# A nanobody against an Asticcacaulis regulator of ribonuclease activity B domain protein

The site mixes two kinds of chemistry at close range. A helix and its adjoining loop present leucine, methionine, proline and tryptophan, while a nearby strand sets acidic side chains among nonpolar ones. A binder has to cover the greasy surface without stranding the charges beside it.

The target is a regulator of ribonuclease activity B domain-containing protein from an unclassified Asticcacaulis, possibly just one domain of it. All structures and binding effects here are model predictions, not experimental findings.

Target sequence: MMKTIAVTAVLALACGLPAYAQDKAAPSASEALFADMKAHAPWDTSGDLLWTFYFVGPDKADLQAVASLLAAKGYTVVDIRLQDNADKAAPALLQLQVEKVEHLTPAKLDAREQELYTLAEGHGEVLYDGMDVGPAQ

Starting nanobody (VHH): QVQLVESGGGLVQPGGSLRLSCAASGFTFSIYSMYWVRQAPGKGPEWLSHMTPNPGSAKYTDSVKGRFTISRDNAKNTLYLQMNSLKPDDTAVYYCVASVGRRRPKFYWGQGTQVTVSS

The two are predicted to dock like this:
Amino acid sequence: MMKTIAVTAVLALACGLPAYAQDKAAPSASEALFADMKAHAPWDTSGDLLWTFYFVGPDKADLQAVASLLAAKGYTVVDIRLQDNADKAAPALLQLQVEKVEHLTPAKLDAREQELYTLAEGHGEVLYDGMDVGPAQ
Amino acid sequence: QVQLVESGGGLVQPGGSLRLSCAASGFTFSIYSMYWVRQAPGKGPEWLSHMTPNPGSAKYTDSVKGRFTISRDNAKNTLYLQMNSLKPDDTAVYYCVASVGRRRPKFYWGQGTQVTVSS
């Protein structure tokens, strides 16, 4: 039985003692990812990992501009290619794949993804389309 | 619901070859990363090979590099592992693993197929 614990500061005003520390908040989505990866990933999760990030858009030049900025920040540009799409009626989009080997924490992953969302917003119809994680090798 | 079903295991002599298959269903196979993993008796899991959706992205752990080849057929929703020059130390249960989900991937495992390399 899972219980969700909402963490709120509770003040013990009746006795004049310092407020007791709050219960720990429910895990963020990034904390949940790290927990699932630690439990189920087939490789050592404790150090550097290969972090993959995806962007999609209809215009190759916009994706190339994003790729160039990320390359300058130390990402490896893997490819820009036509996205496979199970819905044949949907418009075709291009996908940019980039990678970086690094040690991230849940908080650092959240900050990284915010940077990537902001980067995509600055480039036409480009969208940040998520991430994957694998062994550093 | 994600399903991964391995097949193609069996008994083989040292120096022999096997080709493992993993039939995938319940997710869009072509856009997610796939892995081959093995577990020998009494040992922890060992990842062997990793393939992202990009066809040129295959990676291998050192112990199988040059002997094993990962590939995928997106039209058939099938992952493959060609295993050549098999050794007794390759004896294990072999698992197909998928990383499914774009925003927060989860890892799914098949039930495994036994490979026995017997001298």

Numbering runs sequentially along each chain, not by an antibody scheme. Every mutation is in the binder, and each mutant is built on and compared with the parent, the best design so far.

## 1. S99A

Binder Ser99, in CDR3, hydrogen-bonds to target Asp132. Here S99A is examined. Predicted binding is diminished by it, and the mutant has no reliable pose. Alanine probably gives up the hydroxyl's bond while adding too little nonpolar surface to compensate. The starting design remains the parent.

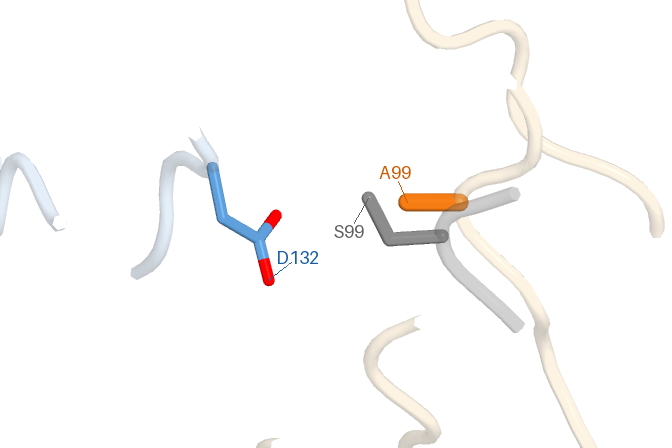
S99A beside target Asp132, with the old side chain gray, the new one orange and target residues blue. Only one of the repeated predictions is pictured each time, with dashes for its possible hydrogen bonds; the text counts only contacts that most of the models share.

## 2. F29I and R104F

Binder Phe29 has no steady target contact. Binder Arg104 lies against target Ala29 and Leu33, hydrogen-bonds to target Ser30, and forms salt bridges with target Asp110 and Glu113. F29I with R104F is expected to leave binding about as is.

Ile29 also makes no lasting contact, Phe104 keeps only target Ala29, and binder Asn54 gains packing and a hydrogen bond at target Asp84. The salt bridges seem dispensable, perhaps because exposed ion pairs compete with water. Neither mutation is kept.

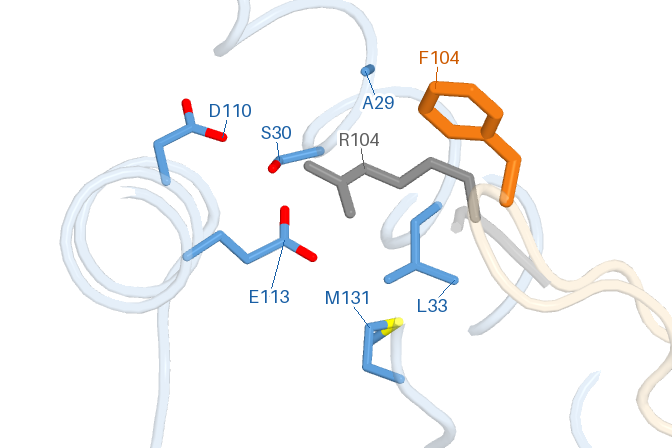
R104F with target Ala29, Ser30, Leu33, Asp110 and Glu113.

## 3. S99D

S99D replaces the binder serine that bonds to target Asp132. Verdict: a large predicted loss. The mutant cannot be placed with confidence. A carboxylate here would face another carboxylate, so repulsion is the likely cause. The parent stands.

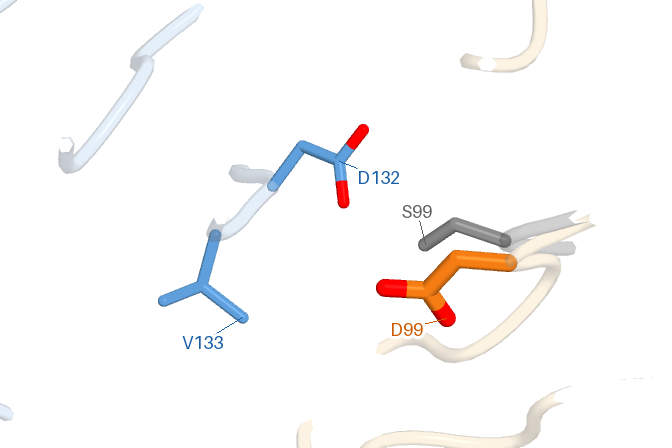
S99D near target Asp132 and Val133, with the mutant laid onto the parent's pose.

## 4. G56P and S99L

Binder Gly56, in CDR2, makes no stable contact, while Ser99 has its bond to target Asp132. Here G56P and S99L are examined together. Predicted binding is enhanced, and this mutant becomes the parent.

Leu99 packs against target Val133, and Pro56 stays off the target. Binder Ile31 gains target Asp84, and binder Phe107 gains target Asp36. Binder Ser33 and Tyr35 lose their hydrogen bonds, and Tyr35 leaves target Pro42. Leucine may supply the nonpolar bulk that alanine lacks, and proline may stiffen CDR2, but their shares cannot be separated.

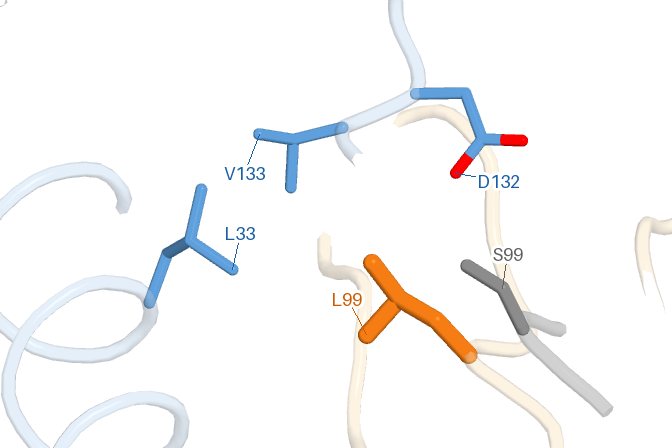
S99L with target Leu33, Asp132 and Val133.

## 5. N54L and R104H

In this parent, binder Asn54 packs and hydrogen-bonds with target Arg81, and Arg104 has no persistent contact. N54L with R104H is expected to weaken binding.

Leu54 still rests on target Arg81 and makes a backbone hydrogen bond to target Gln97, while His104 grazes target Ala29. Binder Ser33 regains its bond to target Asp132 and binder Trp47 picks up target Pro42, but binder Val97 loses Pro42 and Phe107 loses target Asp36. Depriving the arginine of a polar partner may be the cost, though either mutation could be responsible. Both are dropped.

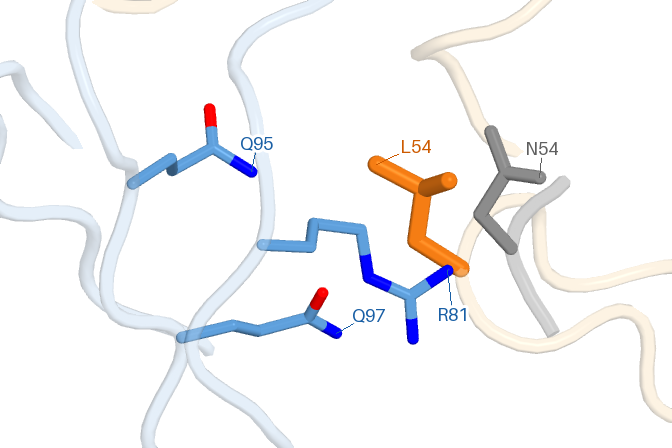
N54L with target Arg81, Gln95 and Gln97.

## 6. S33T, G101T and F107W

Binder Ser33 and Gly101 only brush target Asp132 and Met131, respectively. Binder Phe107 nestles among target Asp36, Met37, His40, Ala41, Pro42 and Trp43, with a backbone hydrogen bond to Asp36. S33T, G101T and F107W are scored together. Verdict: a large predicted loss.

No dependable pose emerges. All three mutations add bulk, so crowding is plausible, as is lost loop flexibility at Gly101, but none can be singled out. The parent is unchanged.

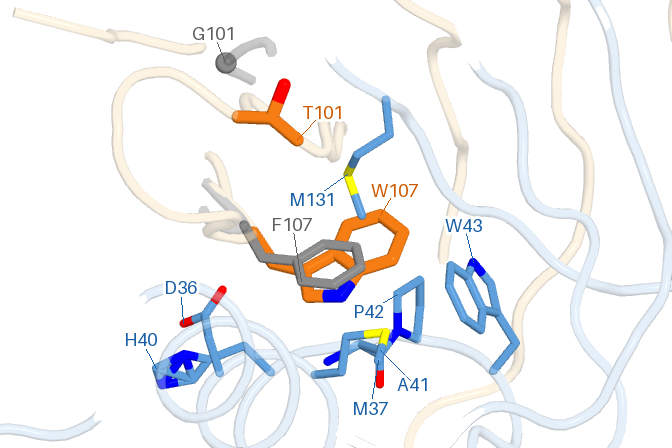
F107W and G101T near target Met37, His40, Pro42, Trp43 and Met131, with the mutant laid onto the parent's pose.

## 7. Y35D, L99F and K106H

Binder Tyr35 packs against target Trp43 and Pro135, Leu99 against target Val133, and Lys106 skims target Asp36. Here Y35D, L99F and K106H are examined. Predicted binding is greatly enhanced, and all three pass into the new parent.

Asp35 sits against target Pro42, Phe99 spans target Leu33, Asp132 and Val133, and His106 packs on target Asp36. Binder Ser33 bonds to target Asp132, Trp47 reaches target Pro42 and His50 reaches target Pro135, while binder Pro105 loses target Leu33. The surfaces may nest better, though this mutant alone cannot show which mutation matters.

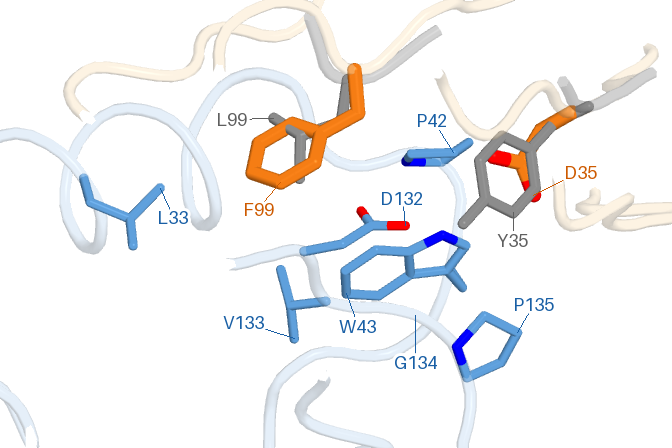
L99F and Y35D with target Leu33, Pro42, Trp43, Asp132, Val133 and Pro135.

## 8. I31R

Binder Ile31, in CDR1, rests on target Asp84. I31R is expected to leave binding essentially as is.

Arg31 packs against target Gln83 and Asp84 and hydrogen-bonds to the Asp84 backbone, without forming a salt bridge. The added contacts may merely offset the cost of ordering a long, well-solvated side chain. Ile31 stays.

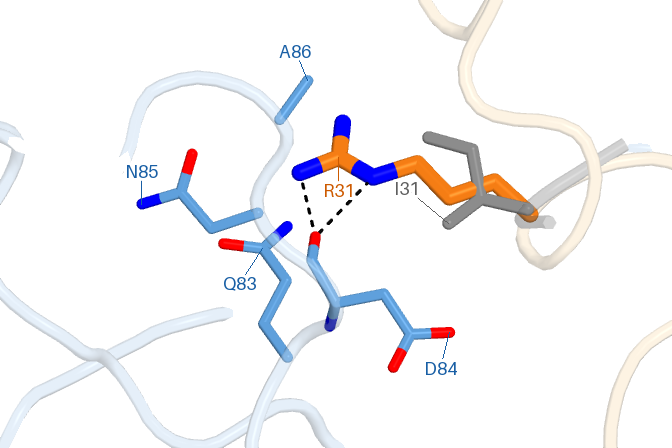
I31R with target Gln83, Asp84, Asn85 and Ala86.

## 9. T28I and F107S

Binder Thr28 lightly touches target Ala86, and Phe107 occupies its pocket between target Asp36 and Trp43. The mutant carries T28I and F107S. Verdict: a large predicted loss.

Ile28 just reaches target Asp84. Ser107 keeps the backbone bond to target Asp36 and adds a side-chain one, but all the ring's packing disappears. Binder Phe99 trades target Asp132 for Met37 and Ala41, and binder Asp35 bonds to target Trp43. The vacated pocket is the likelier cause, although T28I is not tested separately. Neither is retained.

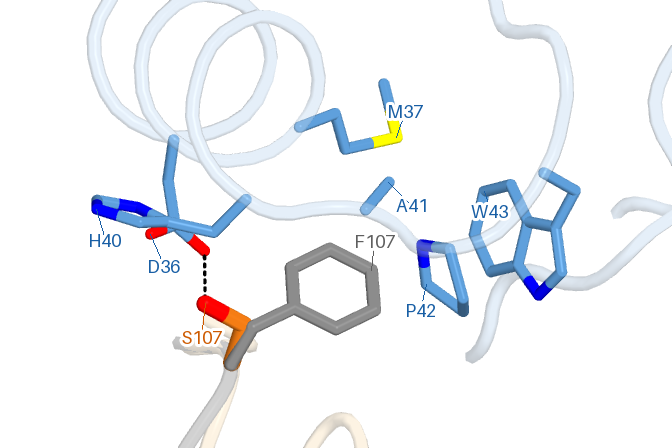
F107S with target Asp36, Met37, His40, Ala41, Pro42 and Trp43.

## 10. V97I and R102L

Binder Val97 packs on target Pro42. Binder Arg102 lies against target Tyr54 and Gly130 and shares a backbone-to-backbone hydrogen bond with target Met131. Here V97I and R102L are examined. Predicted binding is sharply diminished.

Ile97 keeps target Pro42 and binder Asp35 gains a bond to target Trp43, but Leu102 holds no steady contact, even through its backbone. Arginine may help seat CDR3 against this acidic strand, though the extra bulk at 97 could also contribute. The parent stands.

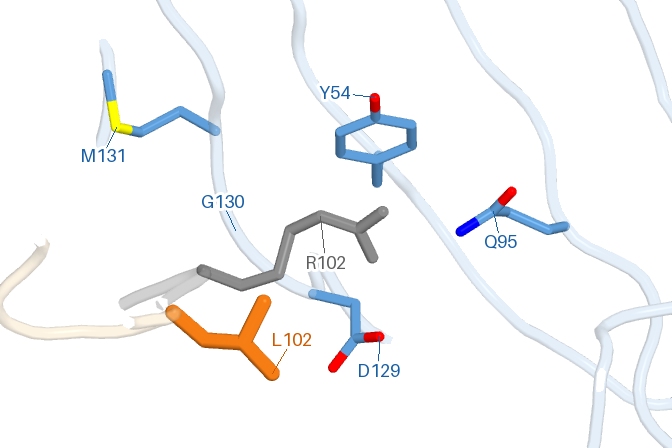
R102L with target Tyr54, Asp129, Gly130 and Met131.

## 11. I31N, V97F and F107I

Binder Ile31 contacts target Asp84, Val97 contacts target Pro42, and Phe107 fills its pocket. Combining I31N, V97F and F107I is expected to weaken binding greatly.

Asn31 makes only glancing contacts, and Phe97 covers target Ala41 and Pro42. Ile107 retains target Asp36, His40 and Ala41, but loses Met37, Pro42, Trp43 and the backbone bond. Binder Phe99 moves from target Asp132 toward Met37 and Trp43, and binder Asp35 loses target Pro42. A branched side chain may fill the pocket less well than a flat ring, and Phe97 may crowd its neighbors. All three are discarded.

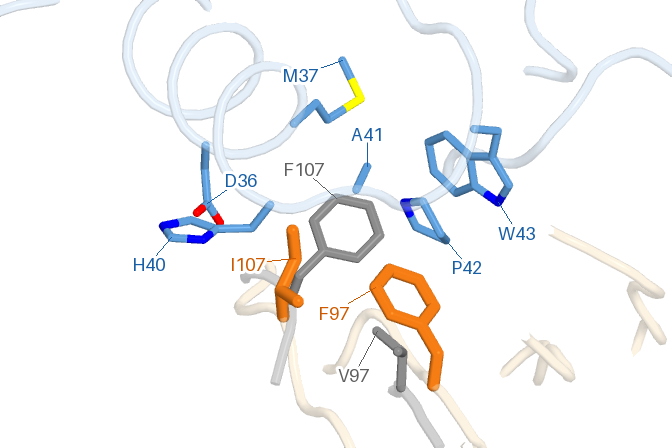
F107I and V97F with target Asp36, Met37, His40, Ala41, Pro42 and Trp43.

## 12. F99L

Binder Phe99 packs against target Leu33, Asp132 and Val133. F99L is scored alone. Verdict: a predicted gain, and this mutant becomes the parent.

Leu99 touches the same residues only lightly. Binder Arg102 gains a hydrogen bond to target Tyr54, and Arg104 settles on target Ala29. Binder Ser33, Trp47 and Pro55 lose contacts with target Asp132, Pro135 and Val78, respectively. The contacts do not clearly explain the gain, but a smaller nonpolar residue may let CDR3 sit more comfortably. Mutant 7 probably owes its advance to Y35D, K106H or both.

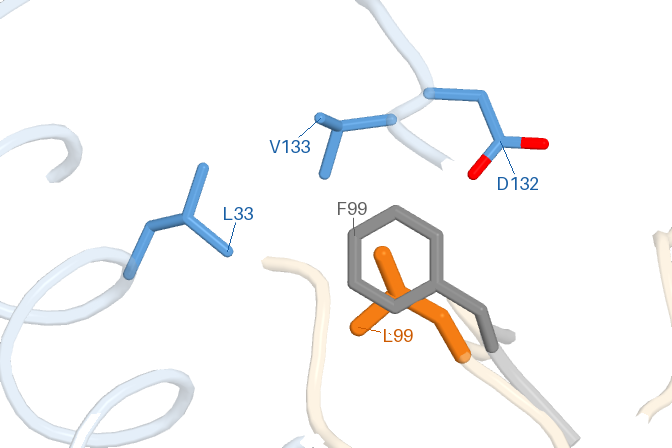
F99L near target Leu33, Asp132 and Val133, with the previous binder laid onto the new pose.

## 13. S33G and D35Y

Binder Ser33 grazes target Asp132, and Asp35 rests against target Pro42. Here S33G and D35Y are examined. Predicted binding is strongly diminished, and the pose becomes uncertain. The returning tyrosine could be too bulky, or glycine could loosen CDR1. Neither is carried forward.

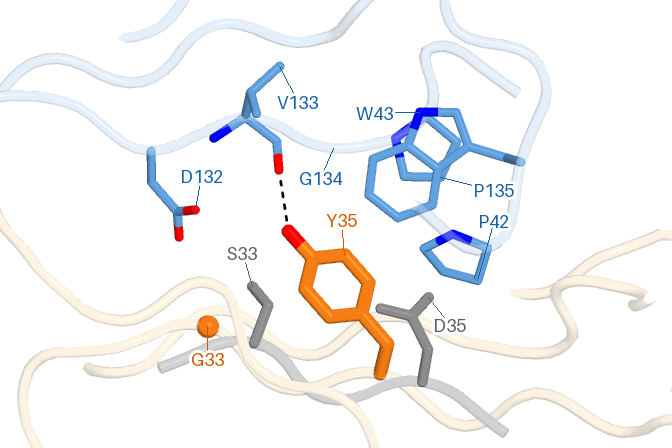
D35Y and S33G with target Pro42, Trp43, Asp132, Val133 and Pro135.

## 14. I31R, S33G and T52G

Binder Ile31 packs on target Asp84, Ser33 brushes target Asp132, and Thr52 has no regular contact. Together, I31R, S33G and T52G are expected to weaken binding.

Arg31 meets target Gln83 and bonds to the Asp84 backbone, while the glycines add no contacts. Binder Asn54 gains a bond to target Gln97 and Arg102 gains target Gly130, but binder Arg103 loses its bond to target Tyr117. Since I31R alone is neutral in an earlier parent, suspicion falls on the glycines, which may make the loops too flexible. The parent is kept.

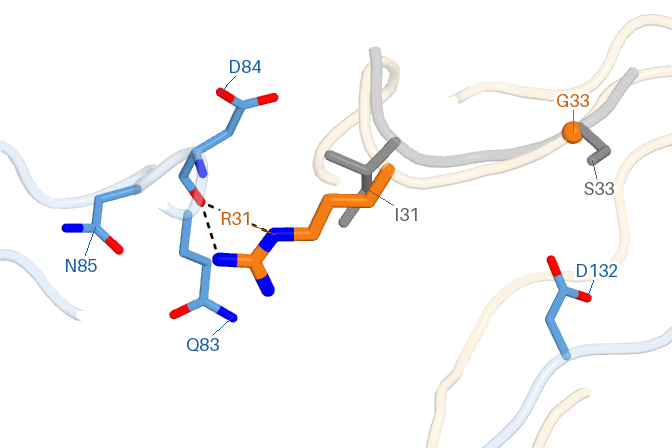
I31R and S33G with target Gln83, Asp84, Asn85 and Asp132.

## 15. D35Y

D35Y alone replaces the binder aspartate that lies against target Pro42. Verdict: a large predicted loss.

Tyr35 packs on target Trp43 instead, and binder Lys59 loses its hydrogen bond to the backbone of target Pro135. This isolates position 35 and suggests that tyrosine also accounts for much of the loss in mutant 13. Asp35 forms no salt bridge to the target, so its advantage may lie in size more than charge. It stays.

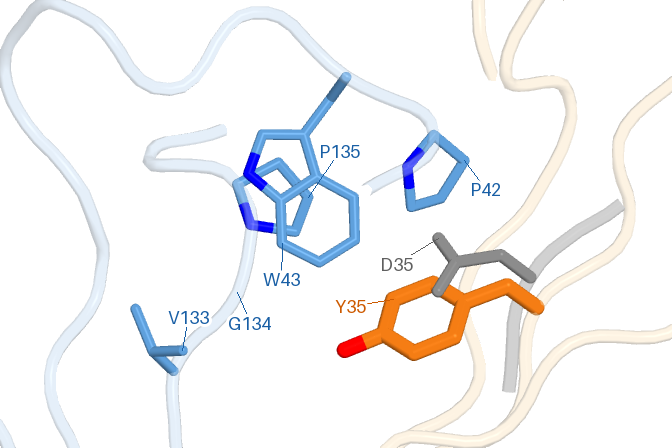
D35Y with target Pro42, Trp43, Val133, Gly134 and Pro135.

## 16. H106K

Binder His106 now only skims target Asp36. Here H106K is examined. Predicted binding is essentially unaffected by it.

Lys106 makes the same faint contact and no salt bridge, so the position appears tolerant. That leaves Y35D as the likeliest source of the gain in mutant 7. His106 remains.

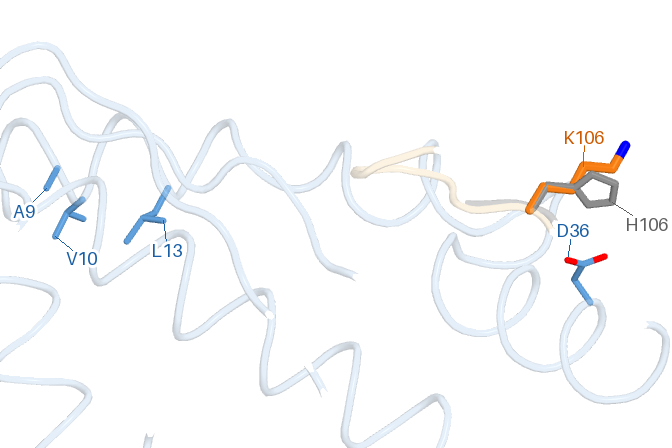
H106K with target Ala9, Val10, Leu13 and Asp36.

## 17. L99I

Binder Leu99 lightly contacts target Leu33, Asp132 and Val133. L99I is expected to leave binding about as is.

Ile99 packs on target Trp43. Binder Ser33, Trp47 and Pro55 recover the contacts lost in mutant 12, while Arg102 loses its bond to target Tyr54 and Arg103 its salt bridge with target Asp129. These changes seem to balance, suggesting that either aliphatic shape fits. Leu99 is retained.

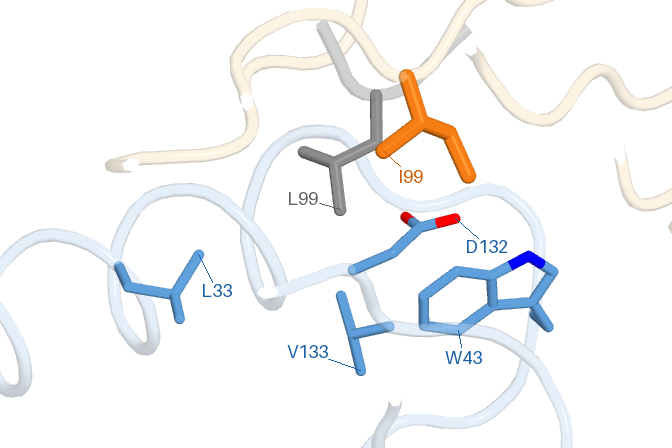
L99I with target Leu33, Trp43, Asp132 and Val133.

## The resulting design

Mutant 12 is the best design overall. It carries Y35D, G56P, S99L and K106H, has a confidently modelled interface, and is predicted to bind far better than the starting nanobody.

Final sequence: QVQLVESGGGLVQPGGSLRLSCAASGFTFSIYSMDWVRQAPGKGPEWLSHMTPNPPSAKYTDSVKGRFTISRDNAKNTLYLQMNSLKPDDTAVYYCVALVGRRRPHFYWGQGTQVTVSS

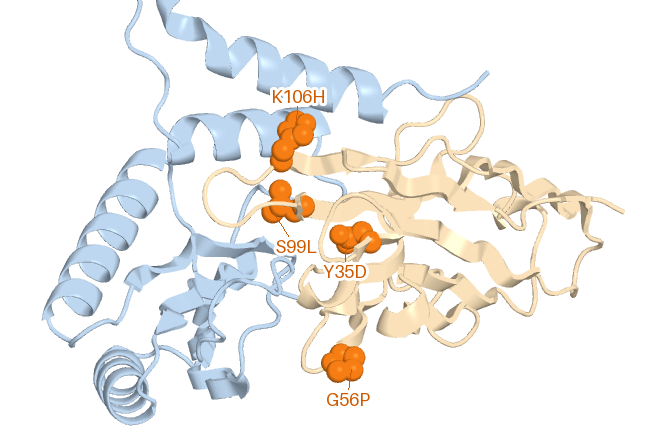
The final complex, with the target pale blue, the binder pale orange and side chains that differ from the start as orange spheres.

## What this target wants from a binder

The predictions favor a nonpolar core around target Met37, His40, Pro42 and Trp43. Binder Phe107 fills this pocket, while Val37, Trp47, Val97 and Trp109 surround target Pro42. Every mutant replacing Phe107 fares far worse, though each also carries other mutations.

Along the target strand, the models favor keeping binder Arg102, which holds target Tyr54 and the Met131 backbone. Binder Arg103 pairs with target Asp129 and Tyr117, and Pro105 covers target Leu33 and Met131. At the rim, binder Asn54 meets target Arg81, and Lys59 bonds to the backbone of target Pro135 and Ala136.

The clearest predicted preferences are for aspartate over tyrosine at binder position 35, and for leucine or isoleucine at 99, where phenylalanine does less well and alanine and especially aspartate are disfavored. Binder positions 31, 104 and 106 tolerate some variation, and extra polar contacts are no guarantee of a gain. On less direct evidence, the predictions argue against glycines at binder positions 33 and 52, added bulk at 97, and leucine at 54 or 102.